# Designing a minibinder for an IrrE N-terminal-like protein

Target, an IrrE N-terminal-like domain-containing protein from Brevibacterium: MKNLFALAESKGIKVQEVQLRAFRGFYVKEVKIIVVSSLLNTAQKRTTLAHELGHAHYGDEAVLDQPMHEWQERRADEWAAQFLIAPQQYAEAESLHGPHPGAIAQHLNVTRELTEVWQTLIRKAA

Starting binder, 67 residues: DDDDDRIAKARLARIPVKFNIQATPRGGPRAQVRELFEAVRELLADDPTPELSAMLSDLESLADEIR

The site centres on the target's R24–V28 strand, the L20–F23 loop before it and the D60–L64 loop. The binder pairs its own strand, residues 21–25, with the target's and surrounds it with contacts from three helices.

All structures and binding outcomes here are computational estimates, and none has been measured. Each design is compared with its parent, the best design up to that point.

## Design 1

Q: What does M55F do in the binder's third helix?

A: Predicted binding is reduced, so the parent stays. Both side chains rest against target V28, but with phenylalanine the binder shifts: its V17 leaves target A62, V63 and L64 for F26 and V28. The rigid ring may not fit where flexible methionine does.

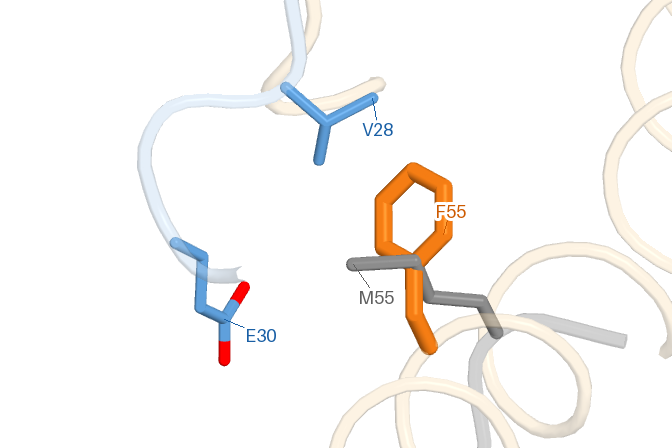
M55F beside target V28 and E30, with the old side chain gray, the new one orange and target residues blue. Dashes in these pictures mark polar contacts in a single prediction; the description keeps to bonds found in a majority of the models.

## Design 2

Q: How do E35L and D46A in the second helix fare together?

A: Computed binding drops sharply, and the pair is discarded. In the parent, E35 lies against target L20–F23 and hydrogen-bonds to the backbone of R21 and A22, while D46 forms a salt bridge with target K14. Neither replacement side chain can make those bonds. The variant has no reliable placement, and either mutation could be responsible.

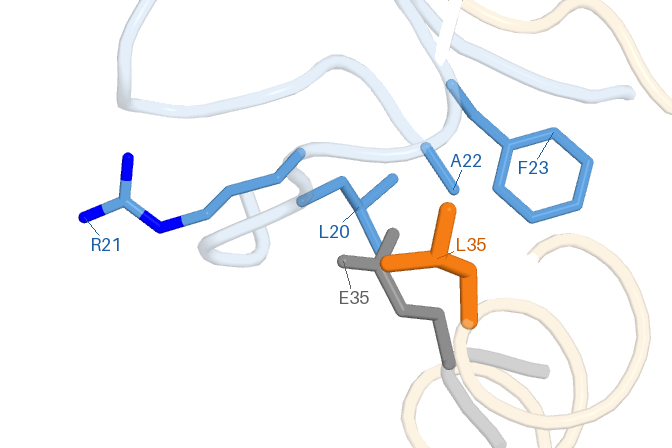
E35L, overlaid on the parent's pose, with target L20, R21, A22 and F23.

## Design 3

Q: What follows from pairing G27L, in a binder loop, with M55Q?

A: This is expected to be a much weaker binder, and the parent remains. G27 makes a backbone hydrogen bond with target A22, and M55 touches target V28. Leucine may restrict a turn that needs glycine, or glutamine may suit the nonpolar contact poorly. With no dependable pose, the cause stays open.

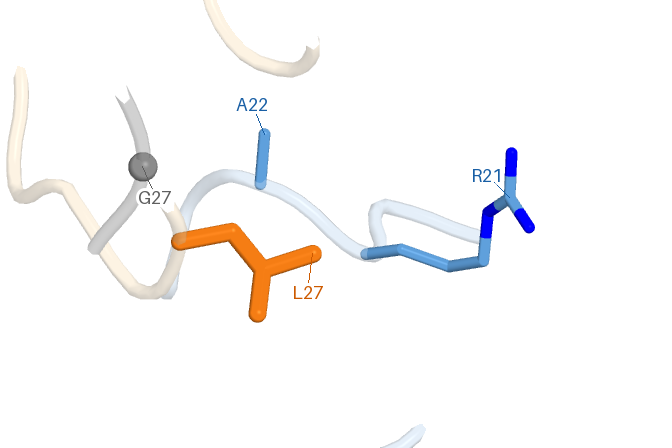
G27L near target R21 and A22.

## Design 4

Q: What is the effect of R14W in the first helix?

A: Predicted binding is weaker, so arginine stays. R14 only grazes target L64, whereas tryptophan packs against it. That added nonpolar contact does not explain the decline.

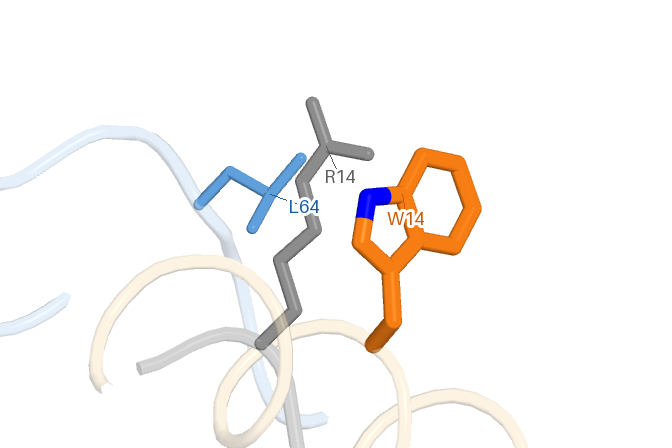
R14W next to target L64.

## Design 5

Q: What happens with I21V and Q22F in the binder's strand?

A: Predicted binding is improved, and this becomes the parent. V21 keeps isoleucine's contacts with target F26 and V28. F22 retains the backbone bond to target Y27 and the contact with H55. It gives up glutamine's hydrogen bond to the target's E61 backbone but now packs against Y27, D60, E61 and A62. The ring's broader coverage is a plausible cause, although neither mutation is tested alone.

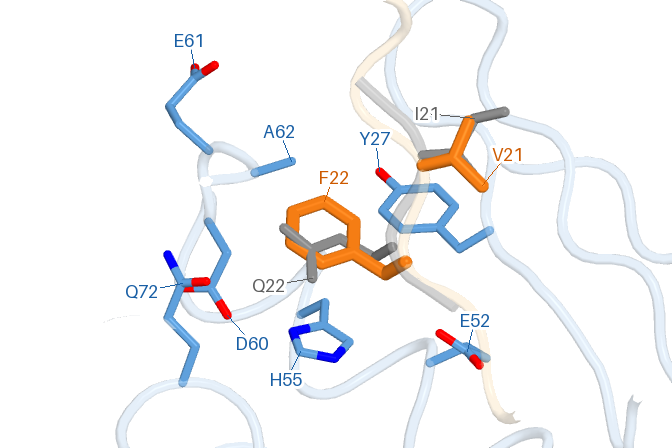
Q22F and I21V with target Y27, E52, H55, D60, E61, A62 and Q72.

## Design 6

Q: Does A13L in the first helix change anything?

A: Predicted binding is essentially unchanged, and A13 is retained. Alanine brushes target L64, and leucine merely brushes L64 and Q66. Elsewhere, binder D47 gains a salt bridge with target K14, to no evident benefit. Position 13 seems too peripheral for the extra bulk to matter.

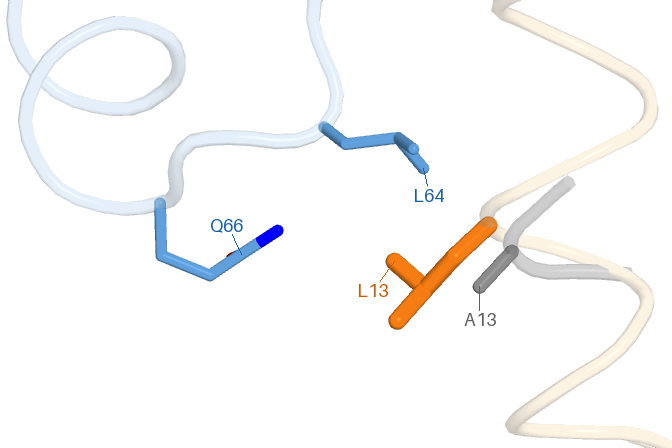
A13L with target L64 and Q66.

## Design 7

Q: How does R26T, just past the binder's strand, perform?

A: Computed binding goes up, and T26 is carried forward. Arginine lies along target R21, A22 and F23, but puts its positive charge near target R24. Threonine keeps the backbone bond to A22, hydrogen-bonds to the backbone of R21, A22 and F23, and packs against R24. Both the lost repulsion and the new bonds probably contribute.

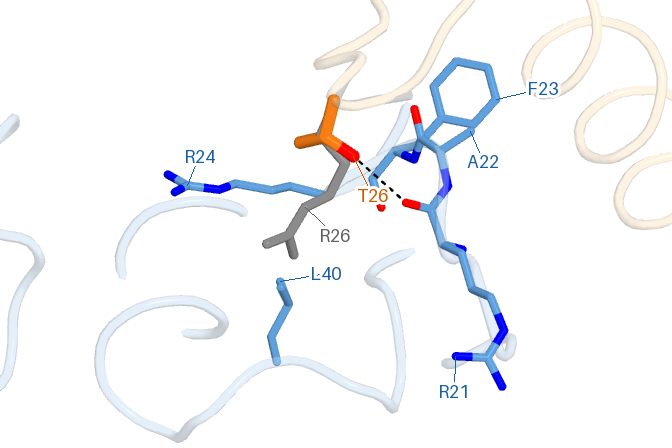
R26T among target R21, A22, F23, R24 and L40.

## Design 8

Q: What does T24F do within the binder's strand?

A: Computed binding holds about level, so the parent stands. Both residues pair through the backbone with target R24 and G25 and pack against R24. Phenylalanine loses threonine's hydrogen bond to target E52, which suggests that the backbone pairing matters more here than that bond.

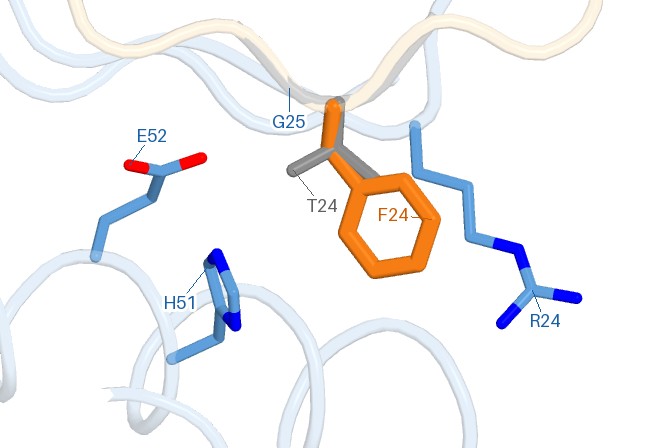
T24F with target R24, G25, H51 and E52.

## Design 9

Q: What comes of N20G, just before the binder's strand?

A: The variant is expected to be a weaker binder and is set aside. N20 packs against target K29 and E30 and hydrogen-bonds to E30, E61 and the A62 backbone. Glycine preserves only the backbone bond to K29, and binder L43 and T49 also lose touch with target F26 and V31, respectively. Asparagine's amide appears to tie separate parts of the site together.

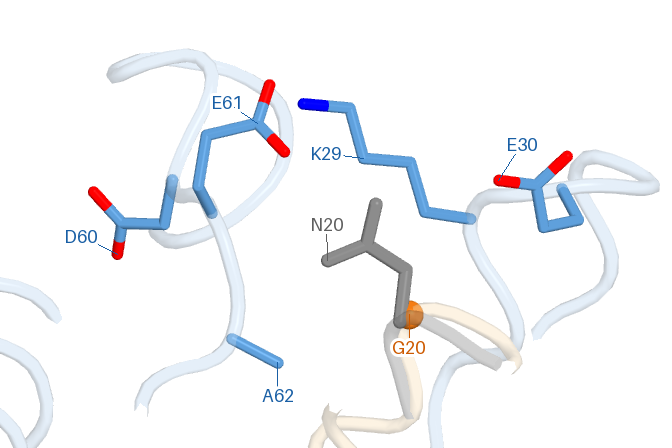
N20G with target K29, E30, D60, E61 and A62.

## Design 10

Q: How does the binder respond to F19L in the first helix plus L52Q in the third?

A: Predicted binding is far weaker, and neither mutation is kept. In the parent, F19 skims target V28 and E30, while L52 sits against target V31. The variant cannot be placed with confidence. A smaller residue at 19 or a polar one at 52 could disturb the binder's own packing, and glutamine is a poor partner for valine, but these effects cannot be separated.

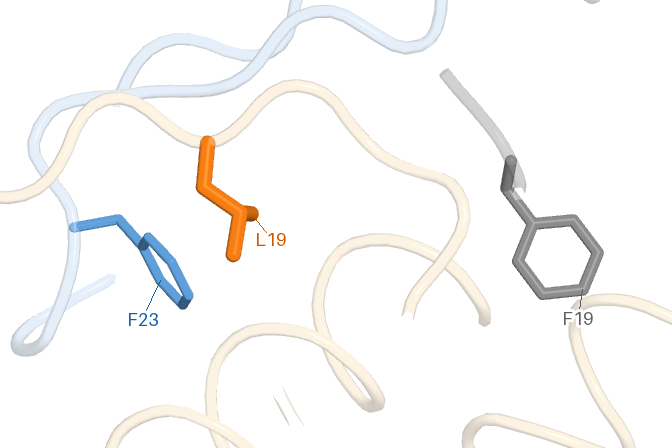
F19L, superimposed on the parent's pose, with target F23.

## Design 11

Q: What do L36A and E42P do in the second helix?

A: Computed binding goes down steeply, leaving the parent in place. L36 spans target F23 and F26, whereas alanine reaches only F23. E42's faint contact with target V18 disappears, and the binder adopts a different pose. Lost nonpolar packing, proline's tendency to break helices, or both may be to blame.

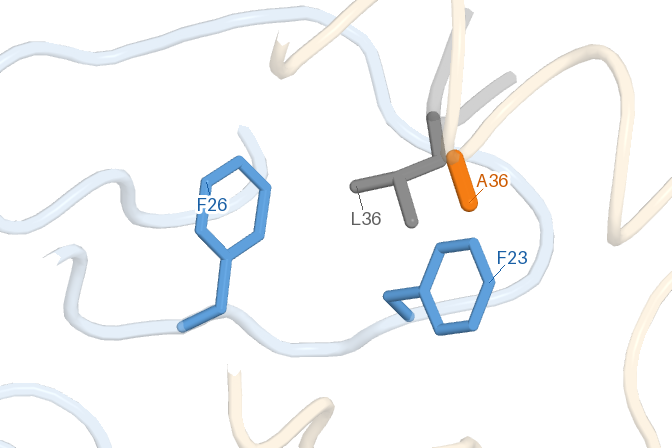
L36A beside target F23 and F26.

## Design 12

Q: What is the result of V17A in the first helix?

A: Predicted binding is stronger, making this the new parent. Valine touches target A62, V63 and L64, while alanine touches only L64, so added contact is not the explanation. Alanine favors helices more than valine does, and its small size may let this helix settle more comfortably against the target loop.

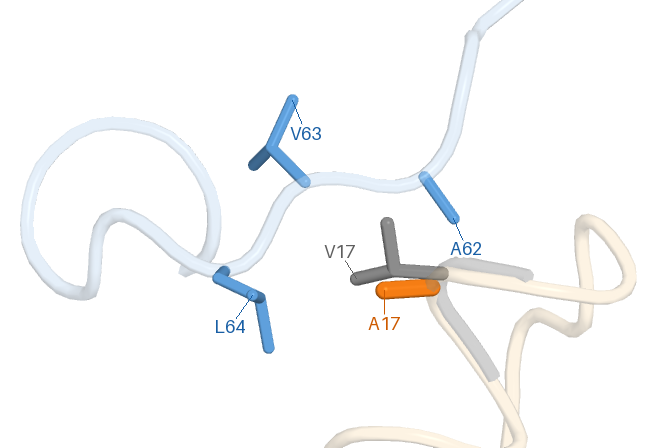
V17A with target A62, V63 and L64.

## Design 13

Q: How does P16I, one residue earlier, turn out?

A: It is expected to be a stronger binder, and I16 joins the parent. Both side chains hardly reach target A62. Elsewhere, binder R14 now packs against target L64, and binder F22 against target K29. The effect looks indirect, perhaps because removing proline lets the first helix take a better shape.

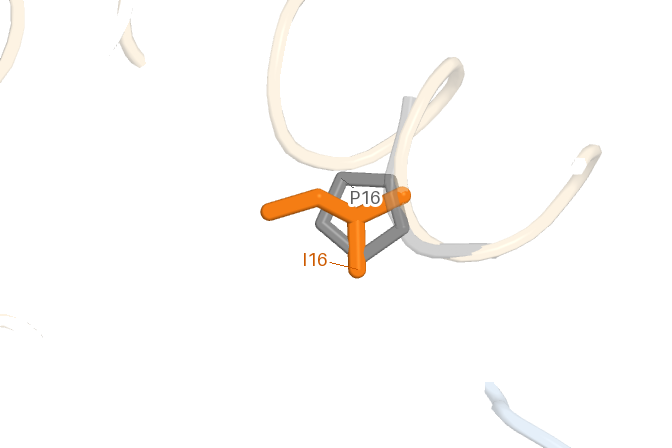
P16I, with no target residue near enough to draw.

## Design 14

Q: What about D47F, in the loop after the second helix?

A: Predicted binding barely moves, and the mutation is not adopted. Aspartate just grazes target I33. Phenylalanine packs against target K14, Q16 and I33, and binder L43 regains contact with Q16. Covering more of this edge of the site apparently adds little.

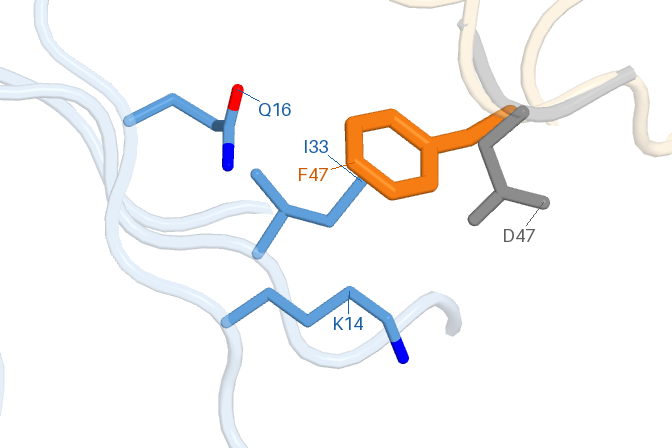
D47F with target K14, Q16 and I33.

## Design 15

Q: What happens when position 16 changes again, with I16A?

A: Predicted binding is about the same, so I16 stays. Alanine, like isoleucine, only skims target A62. Binder N20 picks up packing with target E61, while binder F22 loses it with K29. Since such different sizes fare alike, the gain in design 13 probably comes from removing proline.

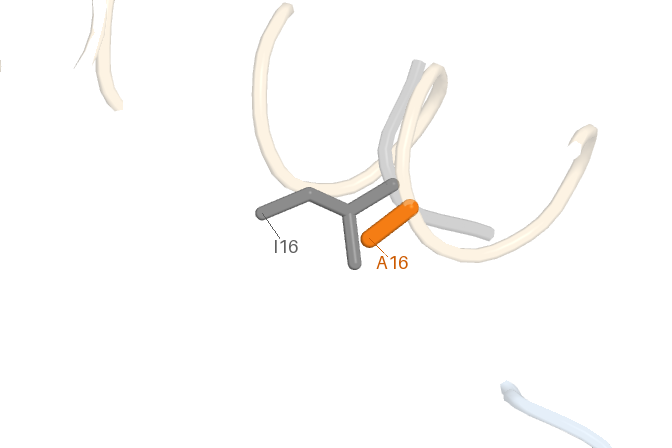
I16A, with no target residue within drawing range.

## Design 16

Q: How does M55L fare in the third helix?

A: Computed binding shows no clear change, and M55 remains. In this parent, methionine has no consistent target contact, and leucine makes none either, though binder V21 loses its contact with target V28. Leucine may be tolerated because it resembles methionine in size and nonpolar character more than the earlier replacements do.

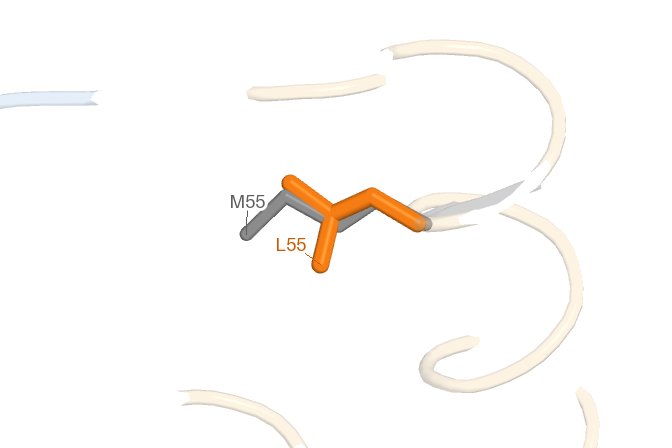
M55L, with no target residue close enough to show.

## What this target wants

The best design overall is design 13, which carries P16I, V17A, I21V, Q22F and R26T. Its modelled interface is confident, and its predicted binding is much stronger than that of the starting binder.

Final binder: DDDDDRIAKARLARIIAKFNVFATPTGGPRAQVRELFEAVRELLADDPTPELSAMLSDLESLADEIR

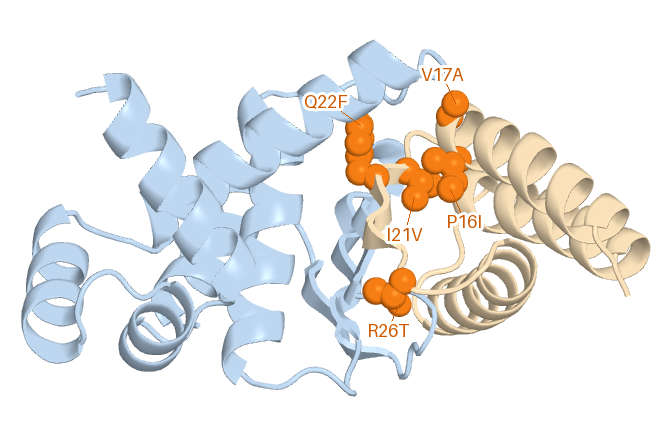
The final complex, with the target pale blue, the binder pale orange and side chains that differ from the start as orange spheres.

The predictions favor a binder strand whose positions 22 and 24 pair through the backbone with target Y27, G25 and R24. The best design has a small branched residue at 21, against target F26 and V28, and an aromatic ring at 22, between target Y27, H55 and the D60–A62 stretch. Position 24 accepts threonine or phenylalanine. Flanking the strand, short polar side chains are favored: binder N20 bridges target E30 and E61, and binder T26 bonds to the target's R21–F23 backbone.

Around this, binder L36, A39, L43 and L52 supply nonpolar cover for target F23, F26, I33, V35 and V31, while binder E35 and G27 hydrogen-bond to the loop at target A22. These seem worth preserving, though none is tested alone. In the binder's first helix, the predictions favor alanine at 17 and isoleucine or alanine over proline at 16.

They argue against positive charge at binder position 26, near target R24, and against glycine at 20, tryptophan at 14 and phenylalanine at 55. Extra nonpolar bulk at the margins, at binder positions 13 and 47, brings no predicted gain.